Designing a minibinder for bacterial ribosomal protein bS6

The target is the bacterial small ribosomal subunit protein bS6.

Target sequence: MAKPRIYETTWILKPDVTEEDKAKVLERVTGILTEAGGEIRRQDEWGRRRLAYPIDKQNHGIYIYLRYVAPGEVIQEIERRLRLMDAVLKFLTVKLEEERDIVFGAEGAYVPSESEEDEDDEDDEDDDD

Starting binder sequence: NRNLYYNALRLIFMYMGADPDDIISIEELKDENGDYYFRVLLRYYDDDEEKTQTIKVYPDKKIIIVQ

Folding the sequences together gives this model.
Amino acid sequence: MAKPRIYETTWILKPDVTEEDKAKVLERVTGILTEAGGEIRRQDEWGRRRLAYPIDKQNHGIYIYLRYVAPGEVIQEIERRLRLMDAVLKFLTVKLEEERDIVFGAEGAYVPSESEEDEDDEDDEDDDD
Amino acid sequence: NRNLYYNALRLIFMYMGADPDDIISIEELKDENGDYYFRVLLRYYDDDEEKTQTIKVYPDKKIIIVQ
Repeated sequence: MAKPRIYETTWILKPDVTEEDKAKVLERVTGILTEAGGEIRRQDEWGRRRLAYPIDKQNHGIYIYLRYVAPGEVIQEIERRLRLMDAVLKFLTVKLEEERDIVFGAEGAYVPSESEEDEDDEDDEDDDD
Repeated sequence: NRNLYYNALRLIFMYMGADPDDIISIEELKDENGDYYFRVLLRYYDDDEEKTQTIKVYPDKKIIIVQ
């Protein structure tokens, strides 16, 4: 019996995606997990955020977070699929070593440099708290 | 250590939109106050031109400082 491994995958969607497209990405990822016998532990939408620099000419992105348990080989398939989806700007998968590993939430702090690039973002506005 | 590194990667992705492929280098350092941080050299593209940005990441303080 393979030892369960805990992962997080966060992806950034184009800000103009429809709710339908957003749901399709999530359904594809969770479908891969379910077919592999994986288990979803947490699912959050962290919302629309300003990007520090443009990605594909986008200044904002929509962040989706998923924590799950799955065999490591599933990660390759999930990331392959995410890489093919036009709606997805970027993604990151992190393997967690412990069940109580660090919780990544919407309340992260960000301190920009003293430059004049500080636009009117939701730099301190939390919907979850 | 590993928890600090993972927190740094998550913070970099959350606030900069940069994944590990965008990281040219990352090194763990200690500042004058004894606080550990990562000095990260990031690659990004502006109008198809490759550019770089140095940042400091304090994973325990959840702070990113753009250099």

All structures and binding effects described here come from prediction, and none has been measured.

The first mutant combines R10L, M14F and Y44R, and is predicted to impair binding severely. In the starting binder, helix residue R10 forms a salt bridge with target E8, M14 lies against target W46 and F104, and Y44, on the second strand, meets target Y53. Leucine cannot keep that salt bridge, a plausible cost, but the mutant has no reliable placement to inspect. The starting design remains the current lead.

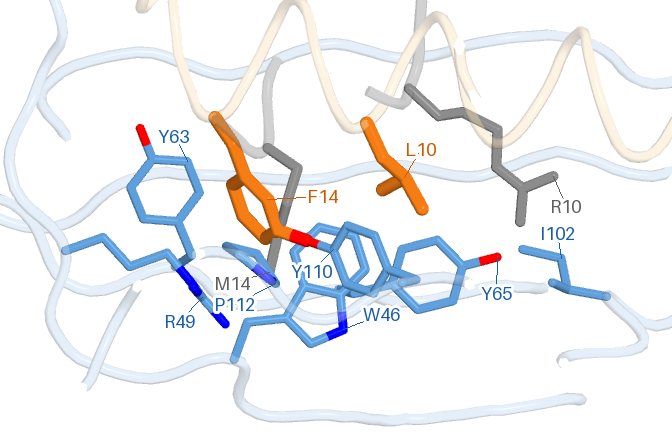
M14F and R10L near target W46, Y63 and I102, with old side chains in gray, new ones in orange and target residues in blue. Dashes in these pictures mark polar contacts in a single prediction; some don't hold up in repeat predictions, and the text doesn't count them.

G17A with V66P is predicted to improve binding. In the loop after the binder's helix, G17 only grazes the target, whereas A17 makes a backbone hydrogen bond to target K90. Position 66, on the fourth strand, stays peripheral. The new bond may explain the gain, although binder D19 loses its salt bridge to the same lysine. Both mutations are carried forward.

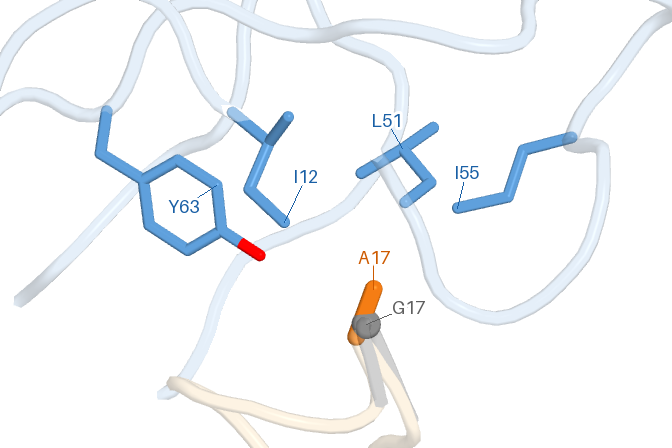
G17A among target I12, L51, I55 and Y63.

The Y44W, I63M mutant comes out behind the current lead in the prediction and is dropped. Tryptophan rests on target Y53 as tyrosine did, and methionine on the fourth strand keeps isoleucine's contact with target V111. These contacts do not explain the loss.

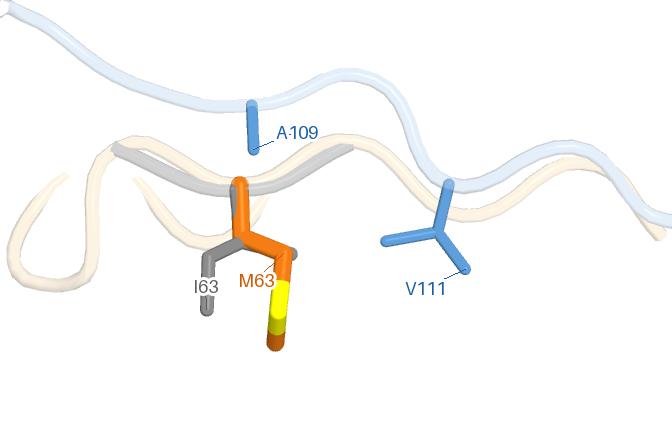
I63M beside target A109 and V111.

Together, M16I, D22Q and P59F are predicted to be strongly deleterious. At the end of the helix, M16 touches target A52 and Y53, while isoleucine reaches only A52. Loop residue 22 trades its salt bridge with target K90 for hydrogen bonds to K90 and Y53, and position 59 makes no lasting contact either way. The binder shifts, and R10 leaves target F104. Reduced packing and the lost charge pair may both matter, and none of the mutations is kept.

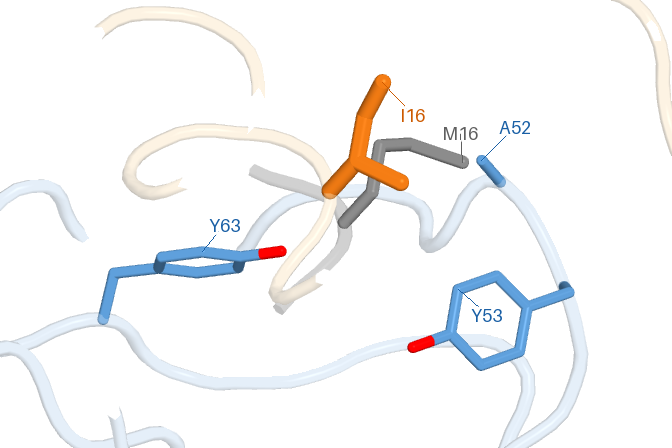
M16I near target A52, Y53 and Y63, with the old binder superposed on the new pose.

R10W, F13V and I65Y put the next mutant far behind in the prediction, with no dependable binding mode. In the current lead, helix residue F13 spans target T10, I12, K90, F91 and L92, a stretch of sheet that valine is probably too small to cover. Tryptophan cannot replace the charge that R10 offers target E8, while I65 has only a glancing contact with target V111 to lose.

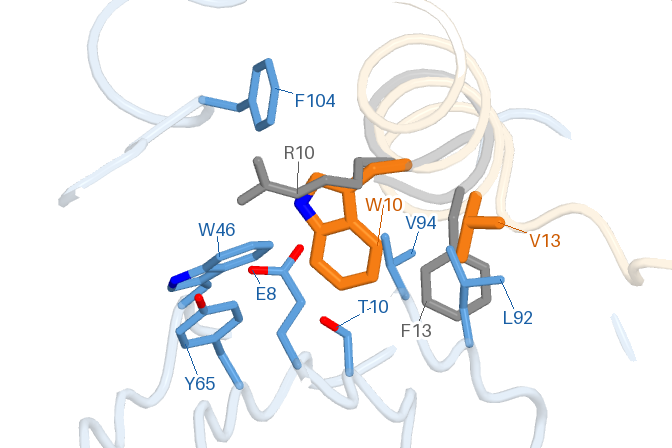
R10W and F13V superposed on the earlier pose, near target E8, T10, L92 and V94.

The combination of Y6K, M14P and D19T is predicted to be beneficial and becomes the current lead. On the helix, K6 keeps tyrosine's contact with target V94 and adds a salt bridge to target E97 and a hydrogen bond to the backbone of target K95. Lysine seems well suited here, with an aliphatic stem for the valine and a charged tip for the polar groups. P14 retains methionine's contacts with target W46 and G105 and its backbone hydrogen bond to target Y63, but gives up F104. Position 19 stays marginal. K6 is an appealing explanation, though its effect is not isolated.

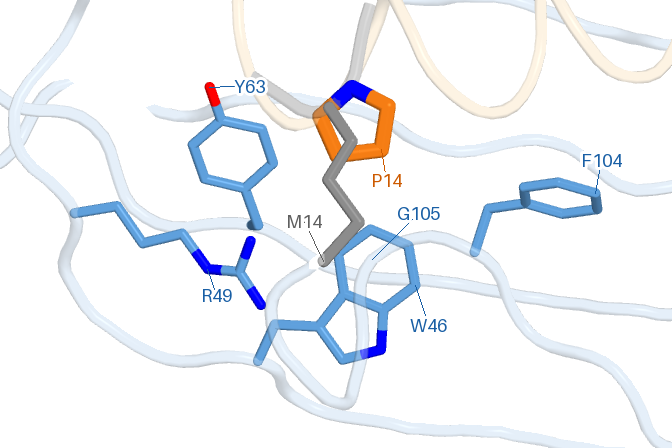
M14P beside target W46, Y63, F104 and G105.

P14N, A17I and D46E are predicted to impair binding greatly, and no credible complex emerges. In the current lead, P14 sits against target W46, A17 bonds through its backbone to target K90, and D46 only brushes target P54. Asparagine may be too polar for the tryptophan surface, and isoleucine may crowd a loop that approaches the target closely.

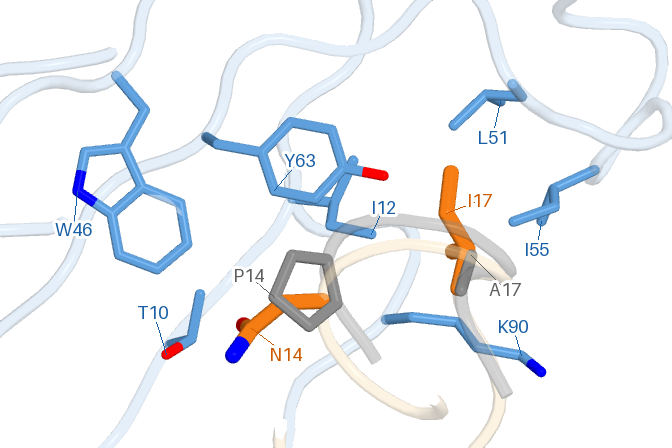
A17I and P14N superposed on the earlier pose, near target I12, W46, Y63 and K90.

A mutant carrying R10W, P14Q and M16E also falls far behind in the prediction and cannot be placed reliably. It removes the arginine that pairs with target E8, and puts polar side chains where P14 meets target W46 and M16 meets target A52. Any of these could be responsible.

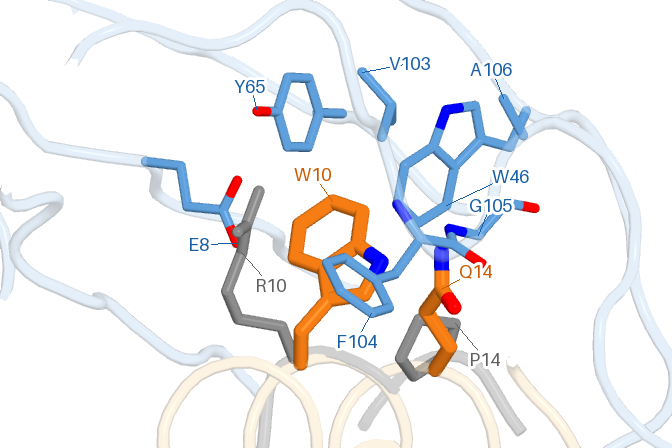
R10W and P14Q superposed on the earlier pose, near target E8, W46 and F104.

N7Q, L11M and I64K are predicted to be highly deleterious, leaving the binder's position uncertain. Before mutation, helix residues N7 and L11 both lean on target F104, and I64 skims target Y110 and V111. Longer helix side chains might fit poorly, or lysine might unsettle the fourth strand, but the contacts give no clear reason for so large an effect.

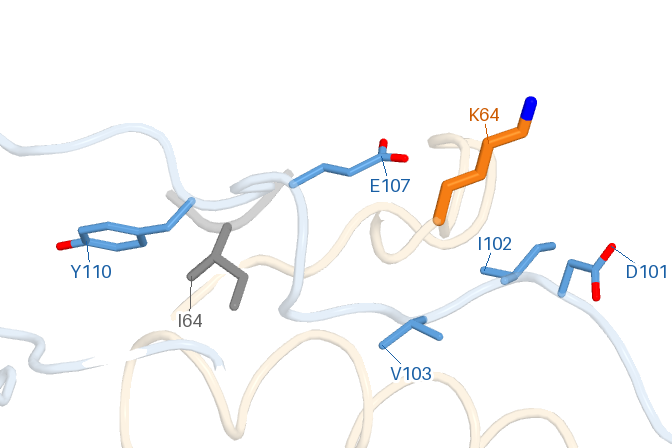
I64K superposed on the earlier pose, near target D101, E107 and Y110.

Pairing F13P with I64L is predicted to impair binding sharply, again without a trustworthy pose. Proline removes the ring that covers the target sheet around I12 and L92, and may distort the helix. The binder accommodates proline at neighboring position 14, so lost packing is a reasonable suspect, although the change at peripheral I64 cannot be excluded.

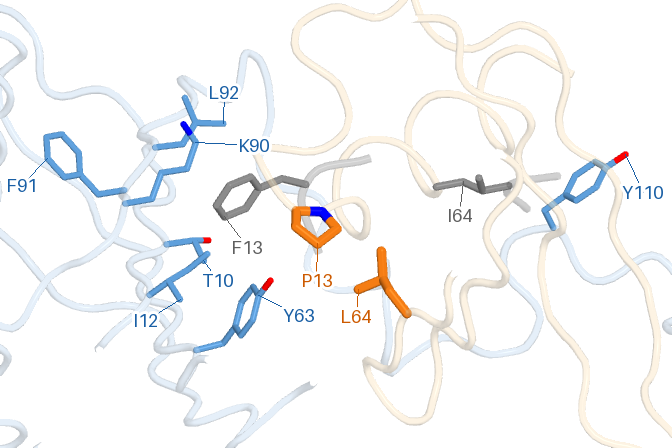
F13P and I64L with target I12, F91, L92 and Y110.

With N3E, M16Y and K62G, the mutant comes out ahead in the prediction and becomes the current lead. On the fourth strand, K62 hardly engages the target, whereas G62 forms a backbone-to-backbone hydrogen bond with target G105, perhaps because losing the side chain lets the chains approach. Y16 lies against target A52 and Y53, replacing a backbone hydrogen bond to Y53 with packing. E3 presses against target E97, a pairing of like charges that is unlikely to help. The binder also shifts: N7 and R10 leave target F104, and R10 moves its hydrogen bond from the backbone of target I102 to that of R100. No single mutation can take the credit.

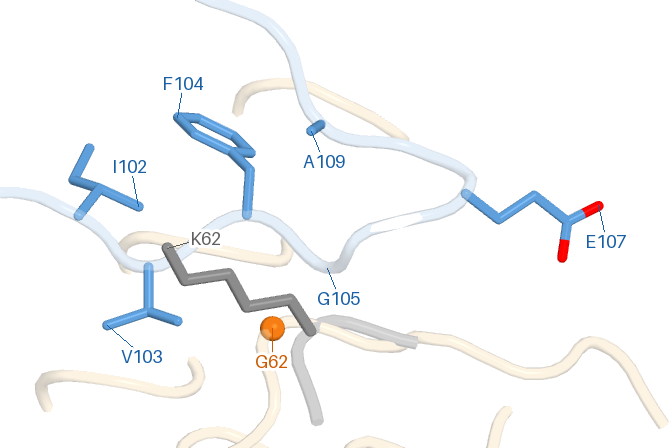
K62G beside target I102, F104, G105 and E107.

E3D, R10K and Y15L are predicted to be very deleterious, and the mutant finds no well-defined pose. In the current lead, E3 sits by target E97, Y15 rests on target F104, and R10 links target E8 to the R100 backbone while lying along V94, L96 and I102. Lysine keeps the charge but may not reproduce arginine's reach and hydrogen bonding. Losing the Y15 ring could also contribute.

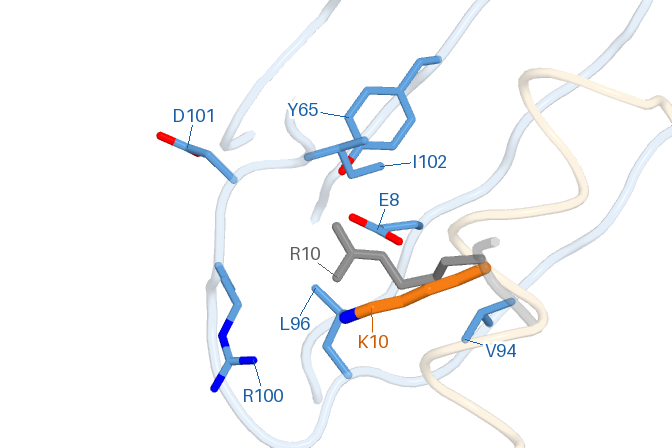
R10K among target E8, V94, L96, R100 and I102.

The prediction places R10Y with F13M far behind, with no convincing docked structure. Tyrosine cannot form the salt bridge to target E8, and methionine lacks the flat ring that F13 lays across the target sheet. Both original residues look important, though neither is ever changed alone.

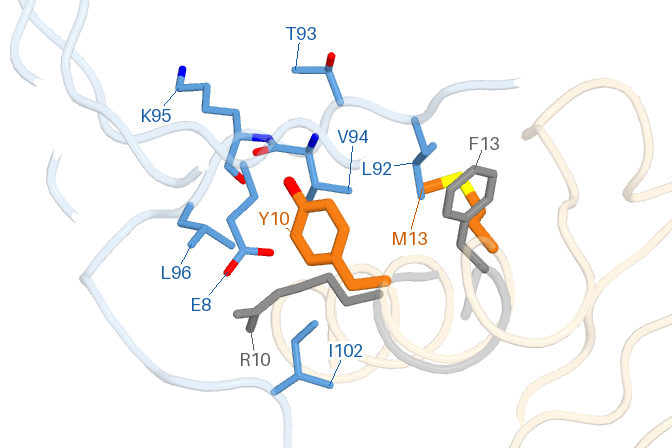
R10Y and F13M superposed on the earlier pose, near target E8, L92 and V94.

K6E, Y44A and I63Y are predicted to impair binding heavily and are discarded. E6 still touches target V94 and bonds to the K95 backbone, but the salt bridge to target E97 is gone. A44 still meets target Y53, and Y63 of the binder gains a contact with target P112. The pose changes, separating binder L11 from target F104 and breaking the bond between binder G62 and target G105. Charge reversal near E97 is probably part of the cost.

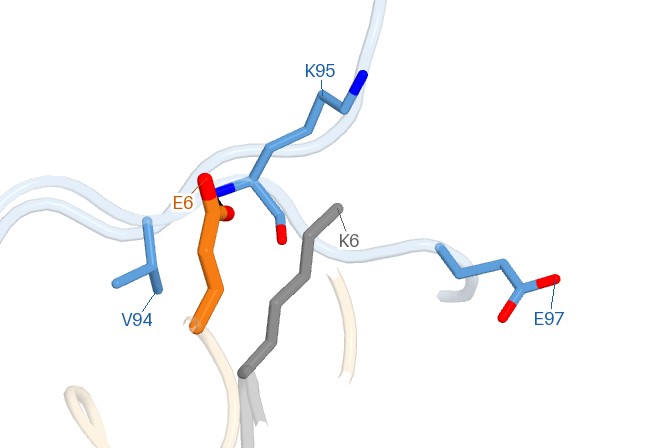
K6E beside target V94, K95 and E97.

K6I with G62T comes out behind in the prediction, so the current lead stands. Isoleucine preserves the contact with target V94 but neither polar link to K95 and E97. Threonine loses the backbone bond to target G105 and only grazes A109 and Y110. The missing polar interactions at both sites plausibly account for the decline.

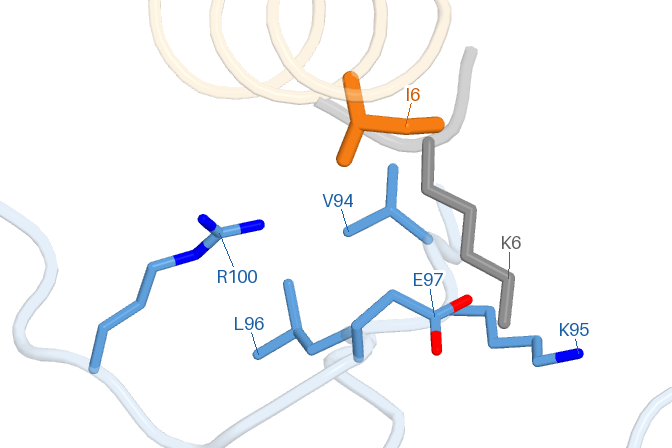
K6I near target V94, K95, L96 and E97.

K6Y, Y16L and G62I are together predicted to be strongly deleterious. Tyrosine at position 6 keeps only the contact with target V94, leucine scarcely reaches target A52 and Y53, and isoleucine loses the bond to target G105. The binder moves, and P14 loses a backbone hydrogen bond to target R49. Weakening several sites at once may explain the size of the predicted loss.

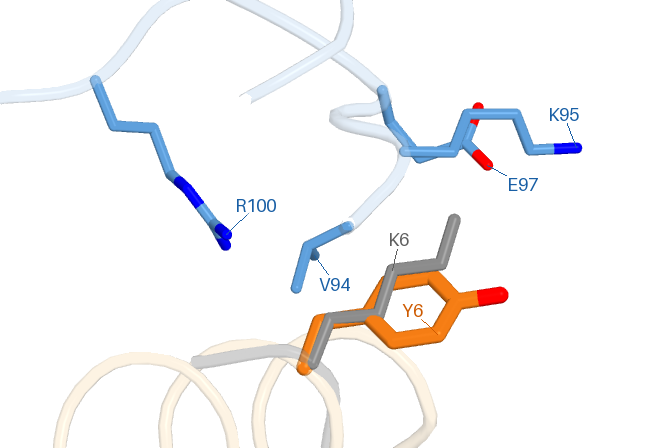
K6Y near target V94, K95, E97 and R100.

The best design overall therefore carries N3E, Y6K, M14P, M16Y, G17A, D19T, K62G and V66P. It is predicted to bind far better than the starting design, through a confidently modelled interface.

Final binder sequence: NRELYKNALRLIFPYYAATPDDIISIEELKDENGDYYFRVLLRYYDDDEEKTQTIKVYPDKGIIIPQ

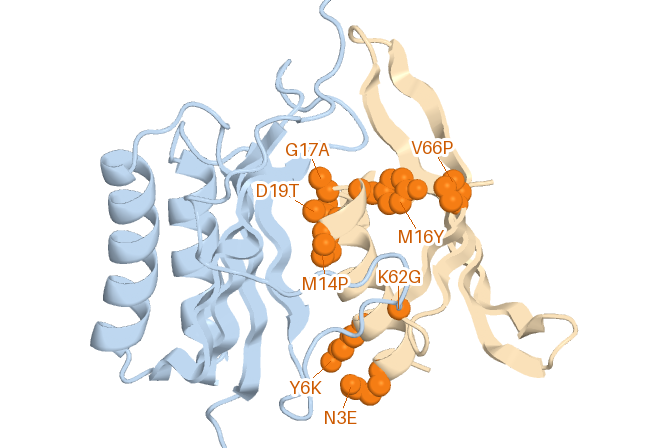
The final complex, with the target in pale blue, the binder in pale orange and side chains that differ from the start as orange spheres.

For this target, the predictions favor a helix presenting arginine at position 10 to target E8, phenylalanine at 13 to the sheet around target I12 and L92, and lysine at 6 to target V94, K95 and E97. Around these, they favor proline or methionine at 14 against target W46, L11 and Y15 against target F104, and tyrosine at 16 against target A52 and Y53. Small residues appear best where the binder backbone makes the bond, with alanine at 17 for target K90 and glycine at 62 for target G105, while an acidic residue at 22 also pairs with K90. Because the mutations come in groups, each preference is an inference. With that caveat, the predictions argue against replacing R10 or F13, removing the positive charge at 6, putting amide or acidic side chains at 14 and 16 respectively, or adding branched bulk at 17 or 62.